A nanobody against a Clostridium helix-turn-helix protein

The surface covered by the binder is a largely helical patch of a DNA-binding helix-turn-helix protein from Clostridium, with hydrophobic and polar side chains in the middle and charged ones around the rim. The binder is a nanobody (VHH), numbered sequentially along its chain rather than by an antibody scheme. All structures and binding outcomes here are computed, and none is measured.

Target sequence, possibly one domain of the protein: MEILTLGEKIKRRRKELDMTLKDLAADRITPGQISLVESGRSNPSMDLLEYLAGALKTSTEYLMESEETQAEKICMYYEQMAEAYILTEDYITAEKYIENAMFYAEKYNLEYRKAKNLHLRATIHKRKR

Starting nanobody: QVQLVESGGGLVQAGGSLRLSCAASGYTFSIGARGWFRQAPGKEREGVAAMKLGNDKALYADSVKGRFTISRDKGKNTVYLQMDSLKPEDTATYYCAAIVIVSPDDPYLQWGQGTQVTVSS

Predicted starting complex, target first:
Amino acid sequence: MEILTLGEKIKRRRKELDMTLKDLAADRITPGQISLVESGRSNPSMDLLEYLAGALKTSTEYLMESEETQAEKICMYYEQMAEAYILTEDYITAEKYIENAMFYAEKYNLEYRKAKNLHLRATIHKRKR
Amino acid sequence: QVQLVESGGGLVQAGGSLRLSCAASGYTFSIGARGWFRQAPGKEREGVAAMKLGNDKALYADSVKGRFTISRDKGKNTVYLQMDSLKPEDTATYYCAAIVIVSPDDPYLQWGQGTQVTVSS
Repeated sequence: MEILTLGEKIKRRRKELDMTLKDLAADRITPGQISLVESGRSNPSMDLLEYLAGALKTSTEYLMESEETQAEKICMYYEQMAEAYILTEDYITAEKYIENAMFYAEKYNLEYRKAKNLHLRATIHKRKR
Repeated sequence: QVQLVESGGGLVQAGGSLRLSCAASGYTFSIGARGWFRQAPGKEREGVAAMKLGNDKALYADSVKGRFTISRDKGKNTVYLQMDSLKPEDTATYYCAAIVIVSPDDPYLQWGQGTQVTVSS
């Protein structure tokens, strides 16, 4: 699973559509300015974001989704996997998913996710006794 | 692709019973697990019960042990959750789930759409 910056989302989507920088820039902006946006060295206005979302056949909501929100979704996925494996008493696999979730929760300082995963660890220890 | 469809939810008074069904369609292997999660309003989804498909071993969250029973009908590819002695705190949307093992290195969770269970006091 990957967490992408705004610029990385734009670049990846542009390449998925087989577009050059010139194709995306069109008459709206310069290819050089698109390159600066993709590299994170320029912050696009809301008007430019709306144009880019349309041209890339995606949404401004997707482009604007923060790294923190992406990390939270990744944490929740790993937490669900861990809980499923706890219920089936596969604690080794459950702990691996908890470690993966904690990595993102700590990296992005997601306090609620940290607390959830500490609770899952405690549940494993309780069940193992 | 595996599809999971829940049914059997509804409104029941405390102390009552309900039986949920989860029919699966598509390819279901003889390994992995089938189970139930629930999500109460304003809370995160939590595990309730699971059955290992290799040996039909039933496993439960502590909050439901002795009250809920998971079972299956292999012929119908259907898993059931019998819920007895229901309490208001059991009120939630109940989701059928499966740990699907198509590749040994890449298991995944498949979800149903959920069925509402409301337990009135």

In the starting model, the binder's CDR3 residues I99 and L109 and framework residues F37 and W111 lie along the target helix that carries Q80, M81, E83, A84 and Y85. In CDR2, K52 and L59 meet the target's L87 to E89, and K57 forms a salt bridge with E89. At the rim, binder E44 pairs with target R113 and K116, binder D62 pairs with target K126, and the backbone of binder Y60 hydrogen-bonds to target R127.

All edits are in the binder. Each mutant is built on and compared with the reference, the best design up to that point, which is initially the starting nanobody.

The predicted effect of A50G on binding is strongly favorable. This CDR2 alanine grazes the target's L87 and T88, whereas glycine grazes only L87, and the binder's K52 and L59 also stop packing against T88. These losses do not explain the gain. One possibility is that space is tight here, and removing the methyl group lets the binder settle more comfortably against the helix. A50G becomes the reference.

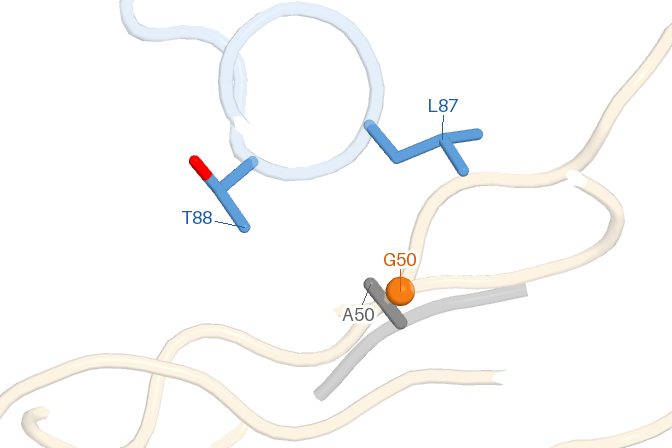
A50G beside target L87 and T88, with the old side chain in gray, the new one in orange and target residues in blue. These views use one predicted model apiece and draw its polar contacts as dashes; only those that persist from model to model count as bonds in the text.

The I99V/L109G mutant shows greatly reduced predicted binding. In the reference, I99 rests against the target's A84 and Y85, and L109 against Q80 and M81. Valine shortens the first side chain and glycine removes the second, and the mutant has no reliable docked position. Lost hydrophobic cover from CDR3 is a likely cause, though the blame cannot be divided between the edits. Neither is kept.

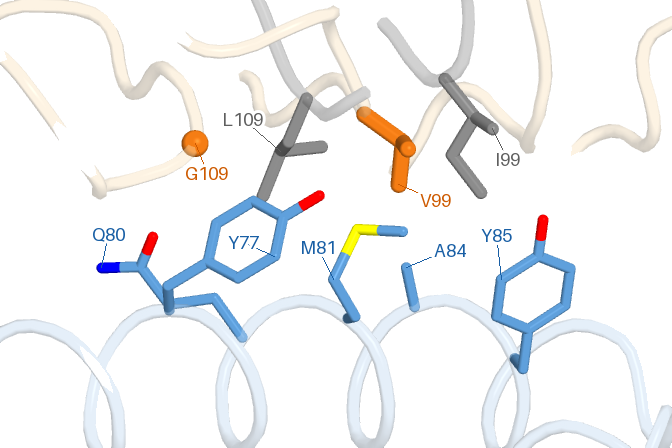
I99V/L109G with target Y77, Q80, M81, A84 and Y85.

D105E leaves the modelled complex about as stable as before. Neither aspartate nor glutamate at this CDR3 position makes lasting contact with the target, so lengthening the side chain while keeping its charge presumably alters little at the interface. The reference retains D105.

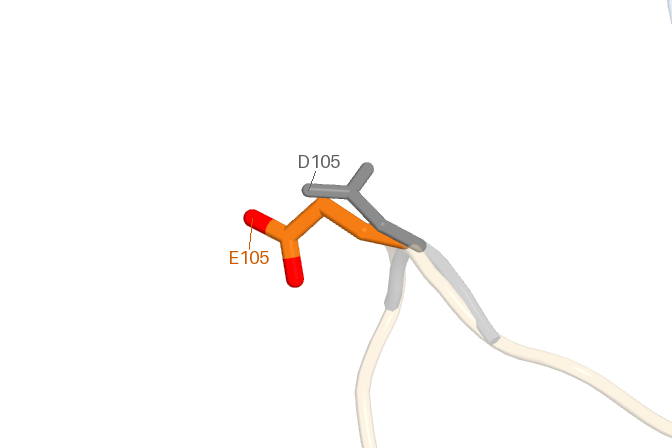
D105E, with no target residue near enough to draw.

With G50D/L109V, predicted binding suffers badly. Aspartate puts a charged group where glycine lay close to the target's hydrophobic L87, while valine shortens the CDR3 side chain that covered Q80 and M81. No dependable complex emerges, so the new contacts cannot be read. Either edit could plausibly do harm, and both are dropped.

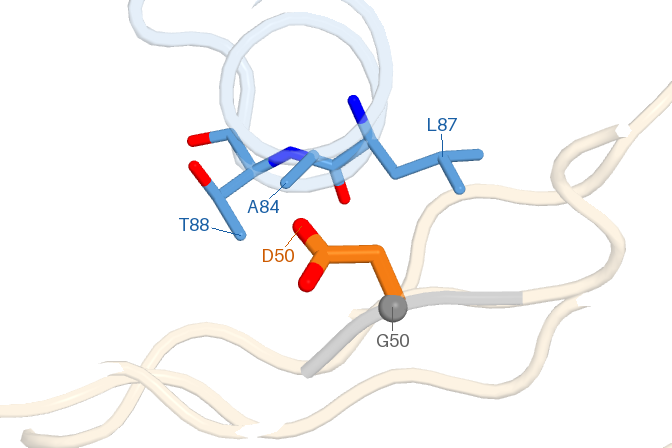
G50D near target A84, L87 and T88, with the mutant overlaid on the earlier design's pose.

P107M is predicted to make the nanobody bind much worse. The CDR3 proline lightly touches the target's Y77, M81, Y85 and Y97, and methionine keeps the first three of these and loses Y97. So small a difference hardly accounts for the drop. A flexible hydrophobic side chain may fit this spot poorly, or may change the shape of the loop. P107 stays.

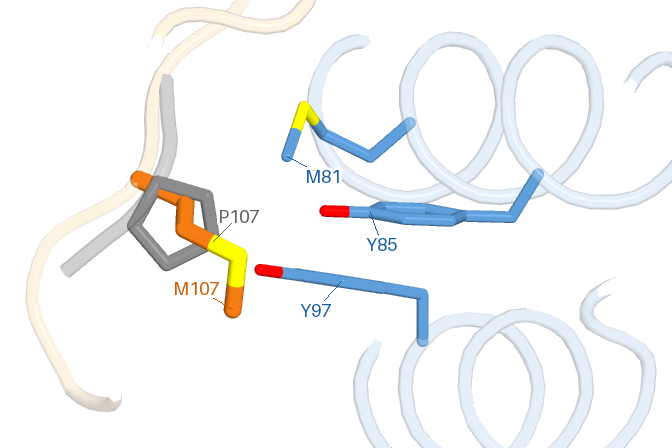
P107M with target M81, Y85 and Y97.

For G50D alone, the model expects binding to fall steeply. Glycine's light contact with the target's L87 gives way to a complex that cannot be placed with confidence. This edit is therefore enough to cause a loss like that of G50D/L109V. A carboxylate probably finds too little room here and is costly to shield from water beside a leucine. G50 remains in the reference.

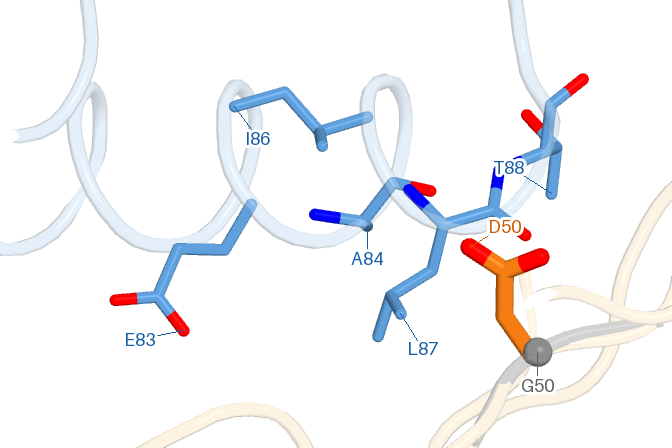
G50D overlaid on the earlier design's pose, among target E83, A84, I86, L87 and T88.

The computed effect of Y108F on binding is favorable. The CDR3 tyrosine only brushes the target's M81, while phenylalanine brushes both M81 and Y77. Removing the hydroxyl may let the ring sit more easily beside these largely nonpolar side chains, although the contacts are light in both cases. Y108F joins A50G in the reference.

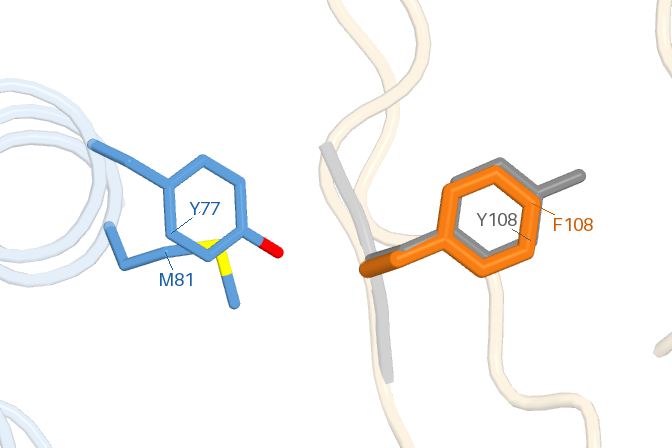
Y108F next to target Y77 and M81.

The P107L mutant shows far weaker predicted binding. Proline's glancing contacts with the target's Y77, M81, Y85 and Y97 are replaced by no trustworthy binding arrangement at all. Together with the methionine result, this suggests that a larger hydrophobic side chain does not suit the position, despite the aromatic residues nearby. The edit is discarded.

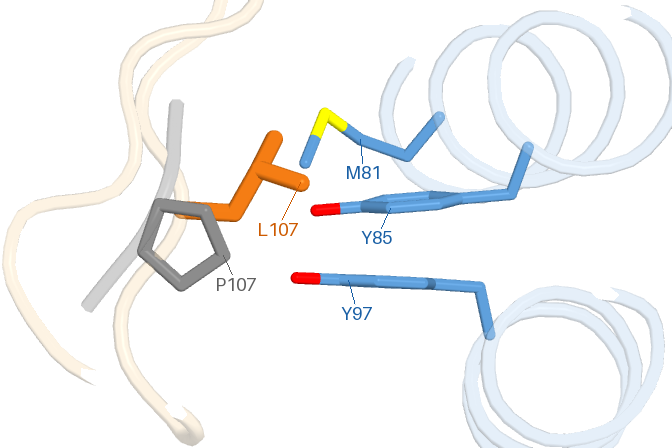
P107L overlaid on the earlier design's pose, with target M81, Y85 and Y97.

G50R/L109H strongly destabilizes the predicted complex. Arginine brings a long, positively charged side chain next to the target's L87, and histidine puts a polar ring where leucine lay against Q80 and M81. The model finds no convincing way to dock the mutant. The result fits a shortage of room at position 50, but the histidine could be responsible too. The reference is unchanged.

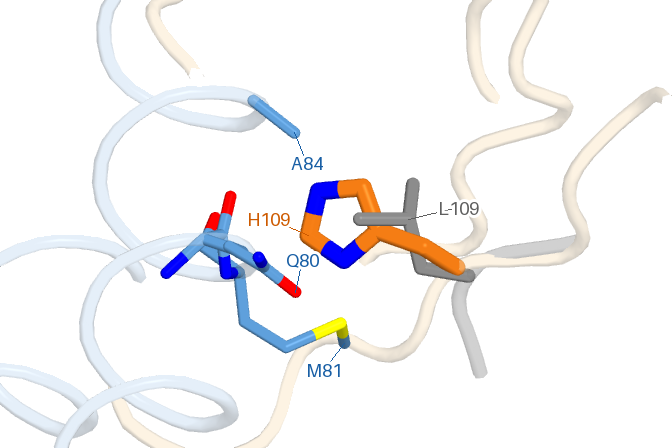
L109H near target Q80, M81 and A84, with the mutant overlaid on the earlier design's pose.

With A33Y/L59G, modelled binding improves. In CDR1, alanine just reaches the target's T88, whereas tyrosine lies against both A84 and T88. In CDR2, glycine gives up leucine's packing with L87 and E89 and keeps only a faint contact with L87. Elsewhere, binder F37 gains contact with target Q80, and binder I99 and P107 both close onto target M81. The aromatic ring may fill space above the small A84 while the binder seats itself more snugly, but neither edit is tested alone. Both enter the reference.

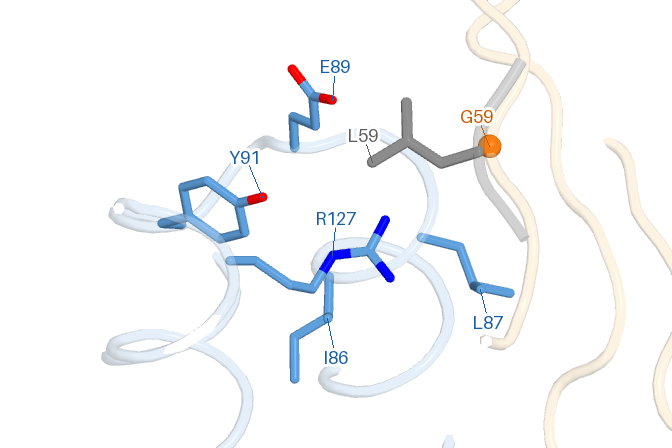
L59G with target I86, L87, E89, Y91 and R127.

L109V is expected to make the nanobody bind worse. In the current reference, L109 contacts the target's Y77, Q80 and M81, and its backbone hydrogen-bonds to Y77. Valine keeps only the M81 contact. Binder K52 gains a salt bridge with target D90, and the backbone of binder P107 picks up a hydrogen bond to Y77, but these apparently do not compensate. Leucine's extra reach seems to be needed to span this part of the helix, and L109 is retained.

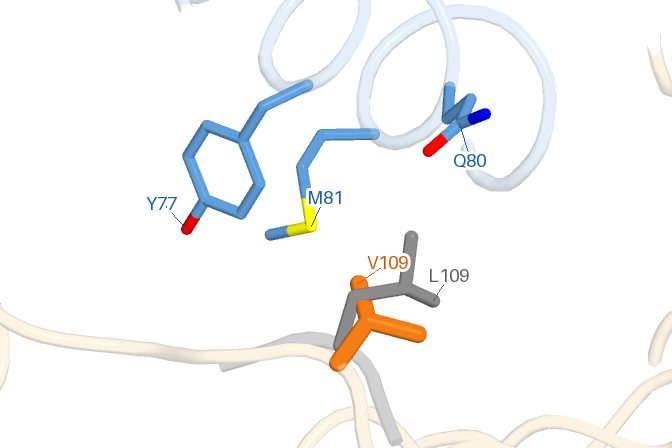
L109V against target Y77, Q80 and M81.

For K57R/P107E, the model expects binding to hold roughly steady. Arginine preserves lysine's salt bridge with the target's E89. Glutamate packs against M81 as proline does and adds hydrogen bonds to the target's Y85 and Y97. Proline is thus replaceable, at least in this background. Unlike methionine or leucine, glutamate can accept hydrogen bonds from the tyrosine hydroxyls, which may be why it is tolerated. With no clear gain, the pair is not adopted.

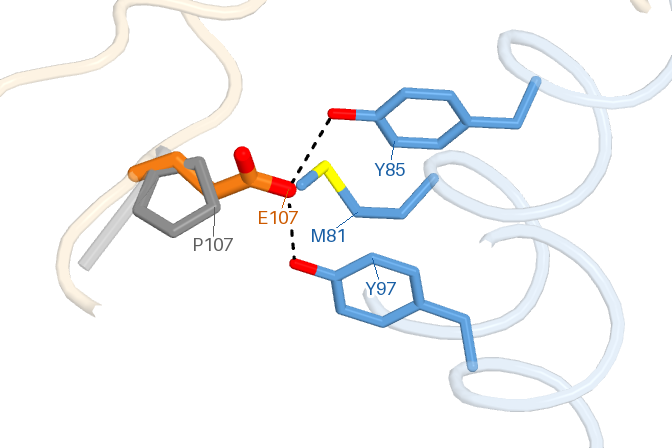
P107E with target M81, Y85 and Y97.

The predicted effect of M51G/G59L on binding is essentially null. In CDR2, M51 skims the target's T88, and glycine skims both L87 and T88. Restoring leucine at position 59 restores packing with L87 and E89, and binder Y33 also gains contact with L87. The added contacts bring no net benefit, perhaps because they matter little or because losing the methionine offsets them. The reference keeps M51 and G59.

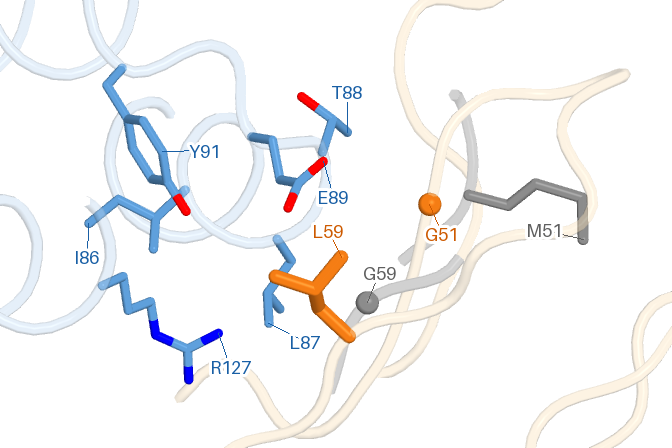
M51G/G59L with target I86, L87, T88, E89, Y91 and R127.

The G54S mutant shows about the same predicted binding as the reference. This CDR2 position has no persistent contact with the target as either glycine or serine, so the new hydroxyl appears to have no partner across the interface. The edit is not carried forward.

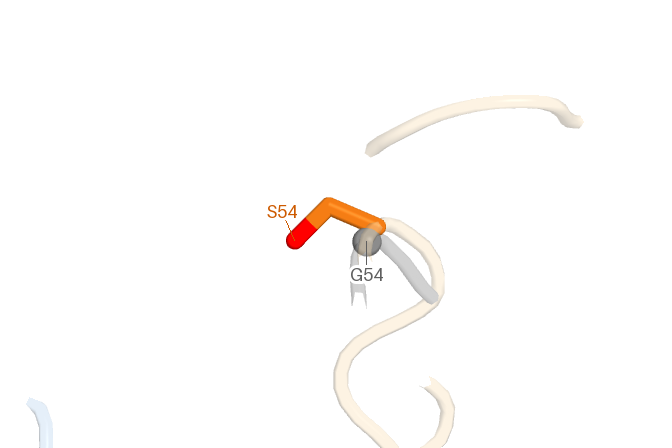
G54S, with no target residue within drawing range.

K57R alone leaves the stability of the computed complex about unchanged. Lysine's salt bridge with the target's E89 is exchanged for a hydrogen bond from arginine to the backbone of T88. Since arginine paired with E89 in K57R/P107E, it seems able to use either partner without a clear advantage. K57 stays.

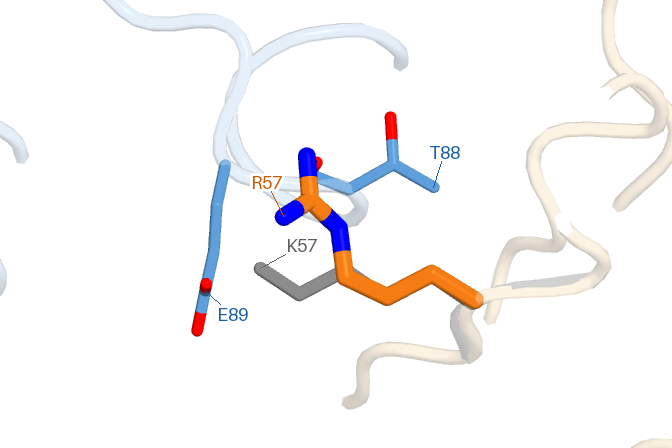
K57R near target T88 and E89.

The best design overall is A33Y/A50G/L59G/Y108F. It is predicted to bind far better than the starting nanobody, and its interface is modelled with confidence.

Final nanobody: QVQLVESGGGLVQAGGSLRLSCAASGYTFSIGYRGWFRQAPGKEREGVAGMKLGNDKAGYADSVKGRFTISRDKGKNTVYLQMDSLKPEDTATYYCAAIVIVSPDDPFLQWGQGTQVTVSS

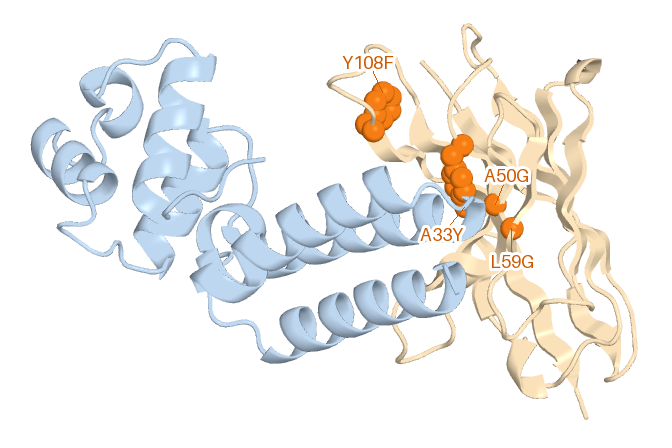
The whole final complex, with the target in pale blue, the binder in pale orange and side chains that differ from the start as orange spheres.

The predictions favor a binder that covers the target's helix from Y77 to T88 with closely fitted, mostly hydrophobic side chains. Binder L109 spans target Y77, Q80 and M81, binder I99 covers target M81 and Y85, and framework F37 and W111 meet target Q80. Leucine does better than valine at binder position 109, phenylalanine better than tyrosine at 108, and glycine best of the residues tried at 50. Tyrosine at 33 covers target A84 and T88, though its benefit is seen only together with L59G.

Around this core, the final model pairs binder E44, K57 and D62 with target R113, E89 and K126, respectively, and the backbones of binder G47 and Y60 hydrogen-bond to target E83 and R127. Of these binder positions only 57 is varied, and it accepts lysine or arginine. Binder position 107 takes proline or, alongside K57R, glutamate, while the conservative edits at 54 and 105 offer nothing. The predictions argue against trimming L109, placing methionine or leucine at 107, and introducing a larger or charged side chain at 50, beside the target's L87.